Reshaping a nanobody against a Paracoccus aldolase

The target was 2,4-dihydroxyhept-2-ene-1,7-dioic acid aldolase from Paracoccus, possibly a single domain of it, and the binder was a 121-residue nanobody. All structures and binding outcomes here were computed, not measured.

Target sequence: MARPFAGGSGMRLSAHLPTTRPVPIMTTAARHFAHKVAVEQDEGSARIAFPGGTGVMTADAAGLALMIEAESAEAAERVRQVFEGHLLRFAHRESPKPLVWTEIQPAPPL

Starting nanobody, numbered sequentially along the chain: QVQLQESGGGLVQPGGSLRLSCAASGRTSNAISVSWFRQAPGKEREFVAVAHFSNGLTFYADSVQGRFTVSRDDAKNTVYLQMNSLKPEDTAVYYCAIHVLLGLGGSRVYWGQGTQVTVSS

The two are predicted to dock like this:
Amino acid sequence: MARPFAGGSGMRLSAHLPTTRPVPIMTTAARHFAHKVAVEQDEGSARIAFPGGTGVMTADAAGLALMIEAESAEAAERVRQVFEGHLLRFAHRESPKPLVWTEIQPAPPL
Amino acid sequence: QVQLQESGGGLVQPGGSLRLSCAASGRTSNAISVSWFRQAPGKEREFVAVAHFSNGLTFYADSVQGRFTVSRDDAKNTVYLQMNSLKPEDTAVYYCAIHVLLGLGGSRVYWGQGTQVTVSS
């Protein structure tokens, strides 16, 4: 069972990074963060255990789907700055624009 | 080996609606996402929407956000693109693409043949 966030104020954000090189960029980011935090990766996705939250990357035909799940809005913003900042730098050859992050709602309870 | 067949295109007036289908056959168990792209004459192909299978996330190009919705029918192995409030600038050939993992770090994108959407008075 996933650990619940204190105070019930956890936050989930999603964004999409357009890139023609989703797997190489994902792999570079995963290797970079593995020096500091726990990282799980398979051939199509990676999960990074940031302080205060989790960053997830999943490849598709147009780039990388990104998700942040954090214990608070403040933690989500700190993760976003680090996660997006590195991804944009790794994708710099494609001149990426700043990402548009959207808050997503958790699945309703049964 | 994956084969994709788009359908549901046609001629529609501005403000109208269409639903495109992308039926997949072959070895789709390792598919991780299905995307929609479109290409107007004389222009480069552009991203429209994507649906991810494992986490349910969907993403849309700015130009279609709020008007288009991607959905999936697992029983039929089909992905849909519901297009509402259509505009003349949505006129294009629409393609679906499926991203499939091949194992050992490899992956591949398979493309359909496309279906024409024309939005005109």

The starting design sat over the target's Asp60–Ala62 loop. Its CDR2 residue His52 hydrogen-bonded to that aspartate, with Val50 alongside, while framework residues Phe37 and Phe47 covered the loop's tip. Binder Leu57 and Phe59 lay against the target's Ser14–His16 strand, and CDR1 and CDR3 met target Ala59 through Ala61, with CDR3 also reaching Glu43. Each candidate was compared with the best design so far, the baseline.

The first candidate, I32K/S33R, replaced CDR1 residues resting on target Ala59 and Asp60, respectively. It was predicted to be a far weaker binder than the baseline. No reliable pose emerged. Positive charge might seem to suit an aspartate, but these long side chains may have lacked room.

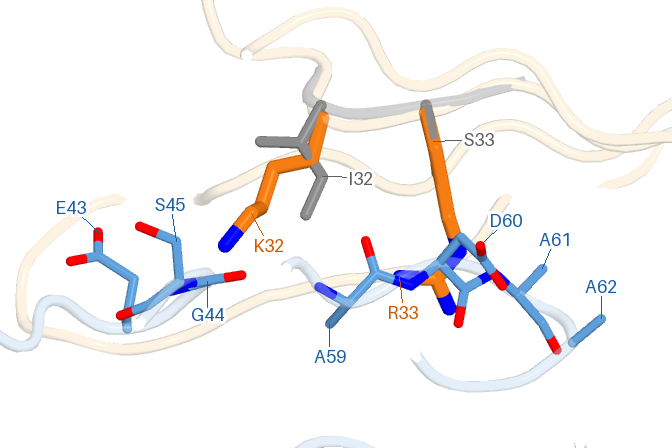
I32K/S33R laid onto the earlier pose near target Ala59 and Asp60, with old side chains gray, new ones orange and target residues blue. Each close-up shows one of several predicted models, with close polar atoms joined by dashes; the text counts only contacts that most of the models share.

In F59M/G106I, the outgoing phenylalanine lay across target Ser14, Ala15, His16 and Ala65, while the glycine grazed Glu43. The modelled grip was far looser than before, with no dependable placement. Flexible methionine may have been a poor substitute for a flat ring, though the isoleucine could also have contributed.

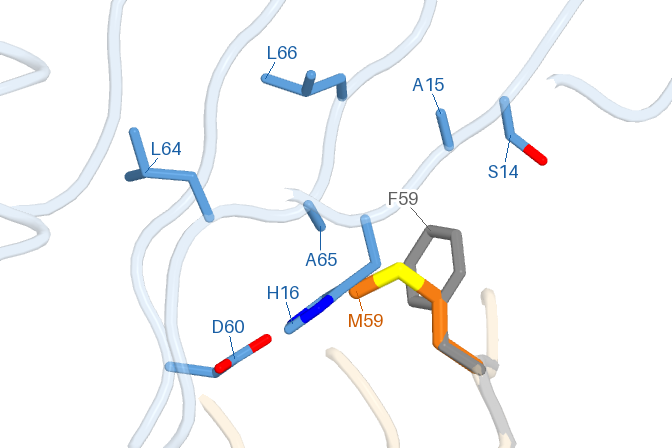
F59M laid onto the earlier pose beside target Ser14, Ala15, His16 and Ala65.

S33F/S35A changed two CDR1 serines, the first against target Asp60 and the second skimming Asp60 through Ala62. It lost heavily on predicted affinity and could not be placed with confidence. Crowding by the ring or loss of the hydroxyls might have been responsible.

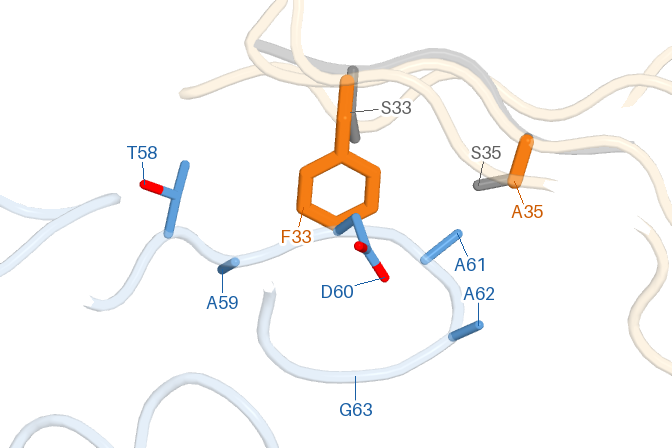
S33F/S35A laid onto the earlier pose along the target's Asp60–Ala62 loop.

S35I/V50N altered that same lightly touching Ser35 and the valine resting on target Asp60. Computed binding fell sharply, again without a trustworthy pose. Adding branched bulk while making a nonpolar neighbour polar plausibly spoiled the pocket receiving the target loop.

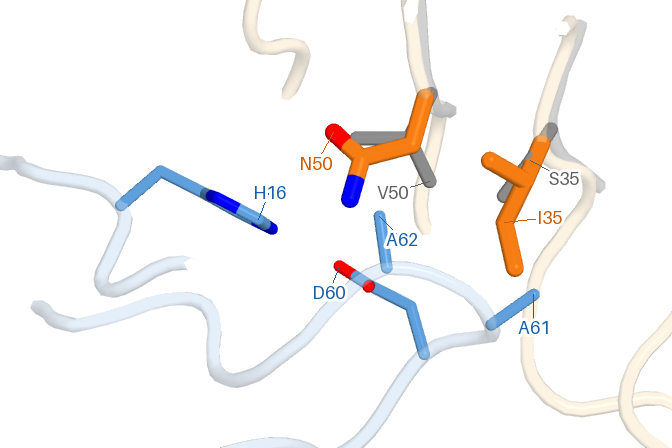
S35I/V50N laid onto the earlier pose near target Asp60, Ala61 and Ala62.

N55Y/F59Y put tyrosines in place of an asparagine that brushed target Thr58 and the phenylalanine on the Ser14–His16 strand. The predicted result was impaired binding. Binder Tyr55 reached target Val56 and Met67, but Tyr59 kept only His16, and binder Leu57 left target Ser14. The new contacts apparently did not repay the loosened hold on the strand.

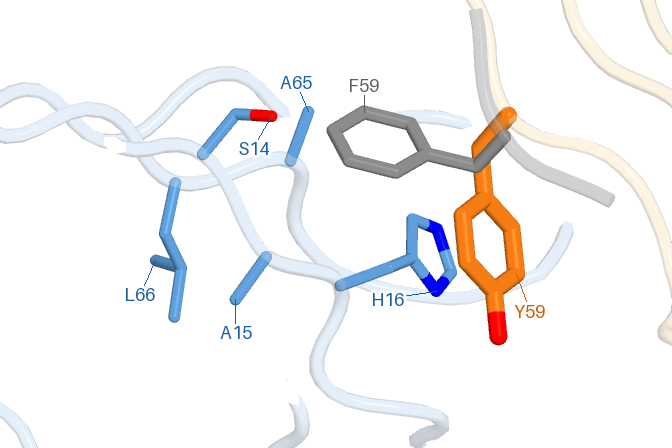
F59Y beside target Ser14, Ala15, His16 and Ala65.

I32L/L101P replaced the isoleucine on target Ala59 and the CDR3 leucine on target Glu43. This variant was predicted to bind about as well as the baseline. Leu32 moved to target Gly44, Pro101 retained the Glu43 contact, and binder His99 gained a hydrogen bond to the target's Ala59 backbone. Neither original side chain seemed essential.

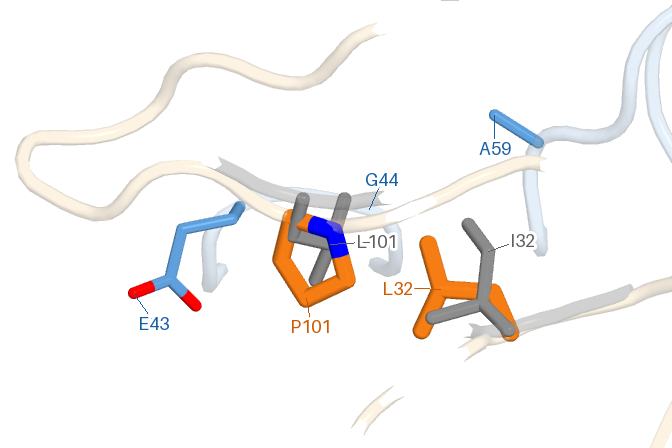
I32L/L101P near target Glu43, Gly44 and Ala59.

I32G/G103L stripped the side chain resting on target Ala59 and added one where a CDR3 glycine had grazed target Glu43. The predicted grip became far tighter, and this became the baseline. Neither new residue made a steady target contact, so contacts did not explain the gain. One or both changes may have let the binder's loops settle more favorably.

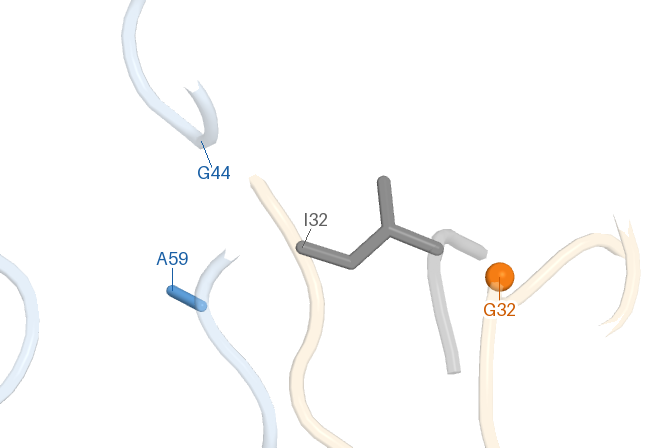
I32G near target Gly44 and Ala59.

Next, L101G removed a leucine that now lay against target Glu43 and Gly44. It won on computed affinity and was carried forward. The glycine only brushed Glu43, so the improvement came with less contact, perhaps through added backbone freedom in CDR3.

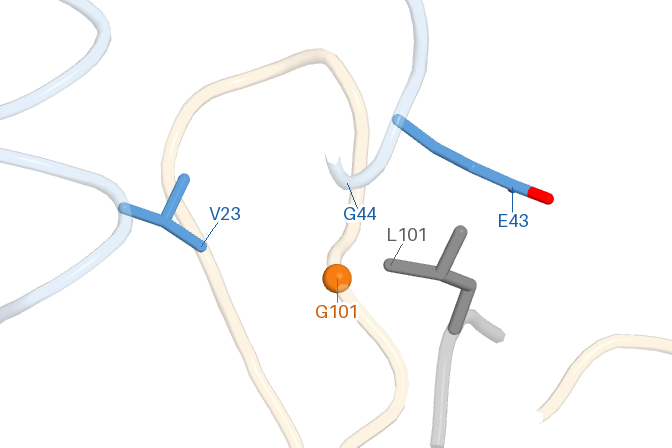
L101G near target Val23, Glu43 and Gly44.

G101I/G106H changed that glycine near target Glu43 and another with no steady target contact. Predicted binding stayed essentially flat, and the baseline stood. Ile101 restored packing against target Glu43 and Gly44, while His106 found no lasting partner. Bulk at binder position 101 thus seemed tolerable in this pairing, which argued against simple crowding as the leucine's drawback.

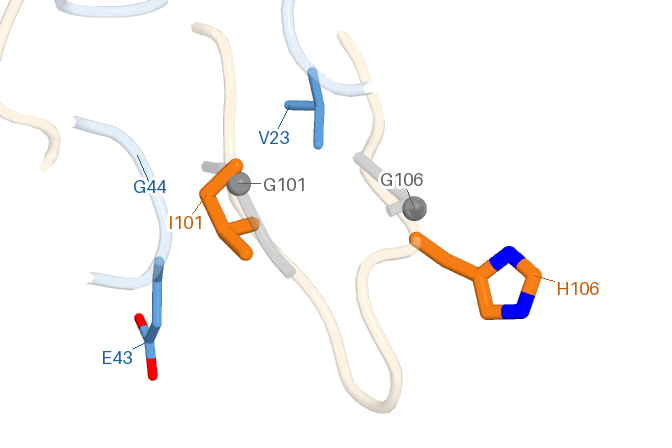
G101I/G106H near target Val23, Glu43 and Gly44.

S33Y/L102K replaced a serine now only skimming target Ala59 and Asp60 and a leucine grazing target Glu43. A large impairment of binding was predicted. Tyr33 packed against target Asp60 and Ala61 and hydrogen-bonded to the latter's backbone, while Lys102 held nothing steadily. The pose shifted: binder Leu104 gained target Val23, but binder Phe37 lost target Ala62 and binder His99 lost target Asp60. The tyrosine may have made its contacts by prying the central loop out of place.

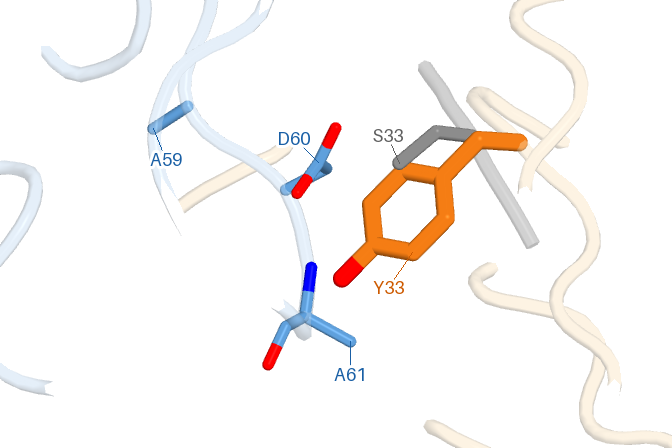
S33Y against target Ala59, Asp60 and Ala61.

L57T shortened the CDR2 leucine lying on target Ser14. The variant was modelled as a far weaker binder. Threonine made only glancing contact with target Ser14, Met67 and Ile104. As a lone change, it suggested that leucine's reach and nonpolar surface mattered at this edge.

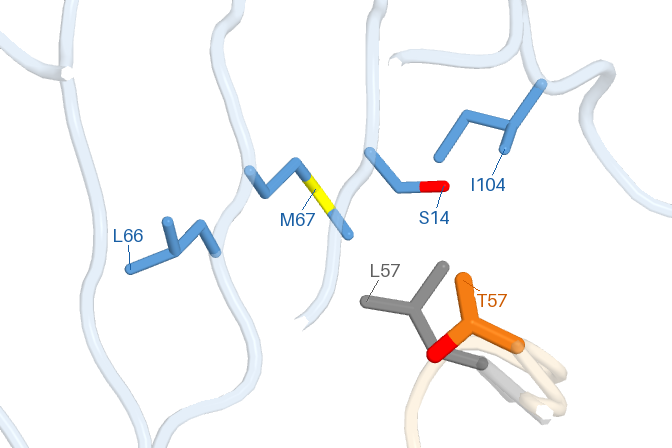
L57T near target Ser14, Met67 and Ile104.

F59L/L103E exchanged the ring covering target Ser14 through His16 and Ala65, along with a leucine lacking steady contact. The expected grip was far looser, and no convincing pose was found. Losing the ring was one plausible cause, and placing an acid near target Glu43 was another.

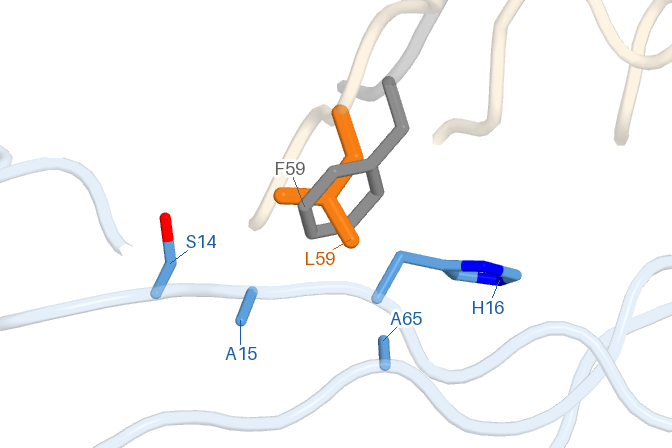
F59L beside target Ser14, Ala15, His16 and Ala65.

F59I changed only that phenylalanine on the target strand. It lost badly on predicted affinity and gave no reliable pose. With no second change involved, this showed that hydrophobicity alone was insufficient in the model. The strand probably needed a broad, flat ring, consistent with the methionine and leucine candidates and with the milder setback of the tyrosine one.

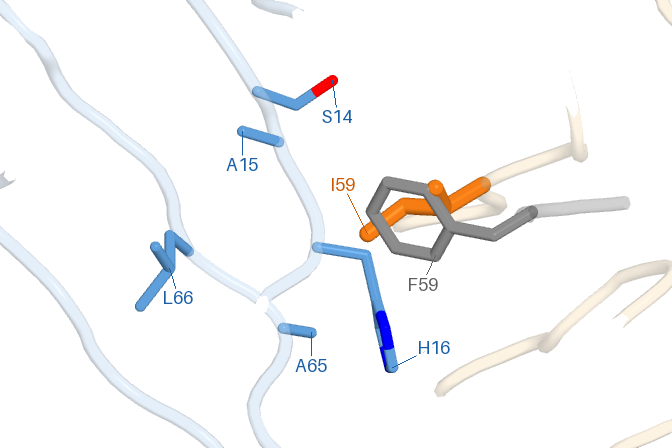
F59I beside target Ser14, Ala15, His16 and Ala65.

H99N/L103S replaced the CDR3 histidine, now on target Asp60 and Ala61, and the leucine without a steady partner. Modelled binding went down. Asn99 kept the same neighbours and Ser103 grazed target Glu43, so the contacts offered little explanation. Smaller polar side chains may have buried less surface.

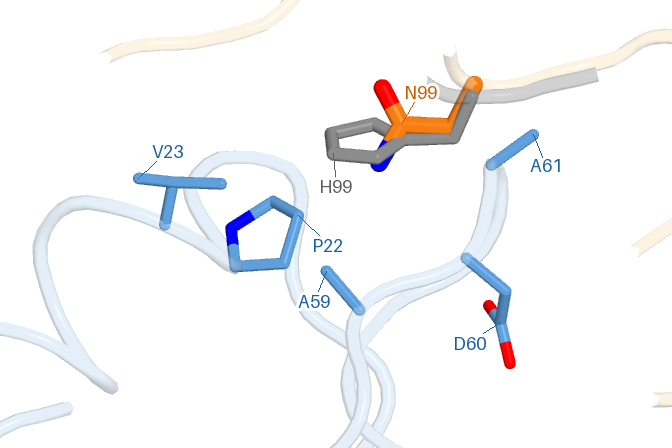
H99N near target Ala59, Asp60 and Ala61.

G101R/G105W enlarged two CDR3 glycines that lightly touched target Glu43 and Val23, respectively. The computed consequence was a severe loss of binding. Arg101 lay against target Gly44 instead of pairing with Glu43, and Trp105 found no stable contact. The pair may have restricted the loop while offering little in return.

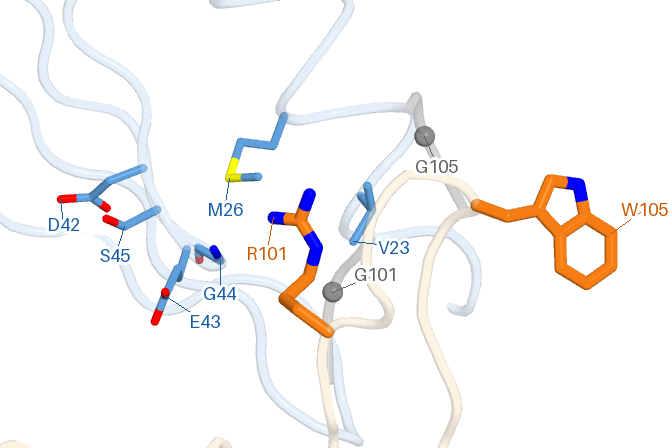
G101R/G105W near target Val23, Glu43 and Gly44.

S54N/H99L changed a CDR2 serine with no steady contact and the histidine on target Asp60 and Ala61. This variant was predicted to be a stronger binder and became the baseline. Asn54 remained unengaged, Leu99 covered target Ala59 as well as Asp60 and Ala61, and binder Leu103 now packed against target Glu43. Leucine probably suited the alanine-rich loop better than histidine or asparagine, although its effect was never isolated.

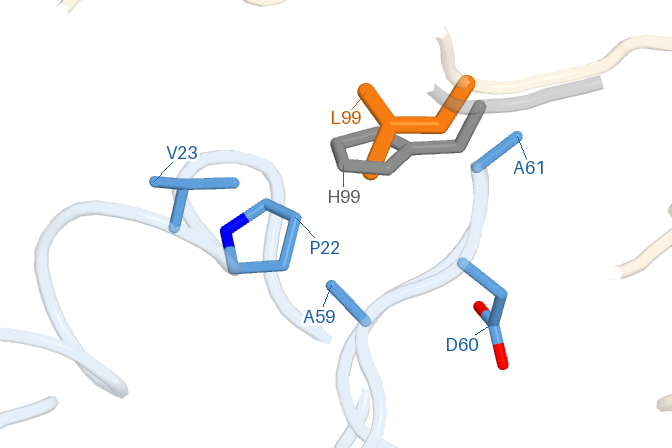
H99L against target Ala59, Asp60 and Ala61.

That design was the overall best, carrying I32G/S54N/H99L/L101G/G103L. It was predicted to bind far better than the start, with a confidently modelled interface.

Final sequence: QVQLQESGGGLVQPGGSLRLSCAASGRTSNAGSVSWFRQAPGKEREFVAVAHFNNGLTFYADSVQGRFTVSRDDAKNTVYLQMNSLKPEDTAVYYCAILVGLLLGGSRVYWGQGTQVTVSS

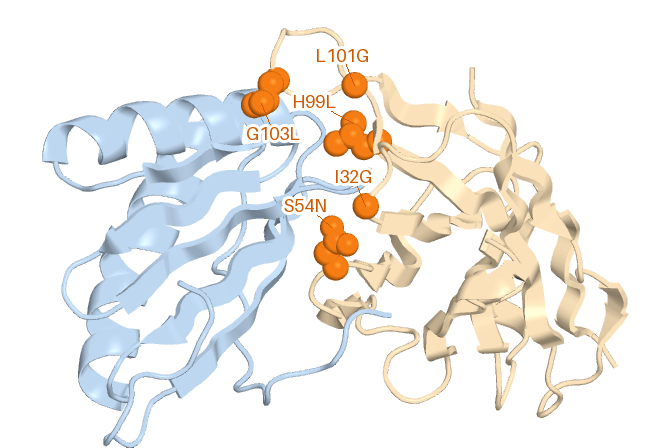
The final complex, with the target pale blue, the binder pale orange and side chains that differ from the start as orange spheres.

The predictions favored a binder that cupped the target's Asp60–Ala62 loop while holding the Ser14–His16 strand. On the strand, the clearest preferences were binder Phe59 and Leu57, each supported by a single change. Around the loop, the best model kept binder His52 hydrogen-bonded to target Asp60 and supplied nonpolar packing from binder Phe37, Phe47, Val50, Leu99 and Val109. At the margin, binder Leu103 met target Gln41 and Glu43, and binder Ser107 met target Val23.

The predictions also favored glycine over leucine at binder position 101 and, as a pair, Gly32 with Leu103. They argued against aliphatic replacements for the binder's Phe59 and against threonine at 57. Less certainly, since these changes came in pairs, they discouraged bulk at binder position 33, disturbing Ser35 or Val50, and adding positive charges simply because a target acid lay nearby.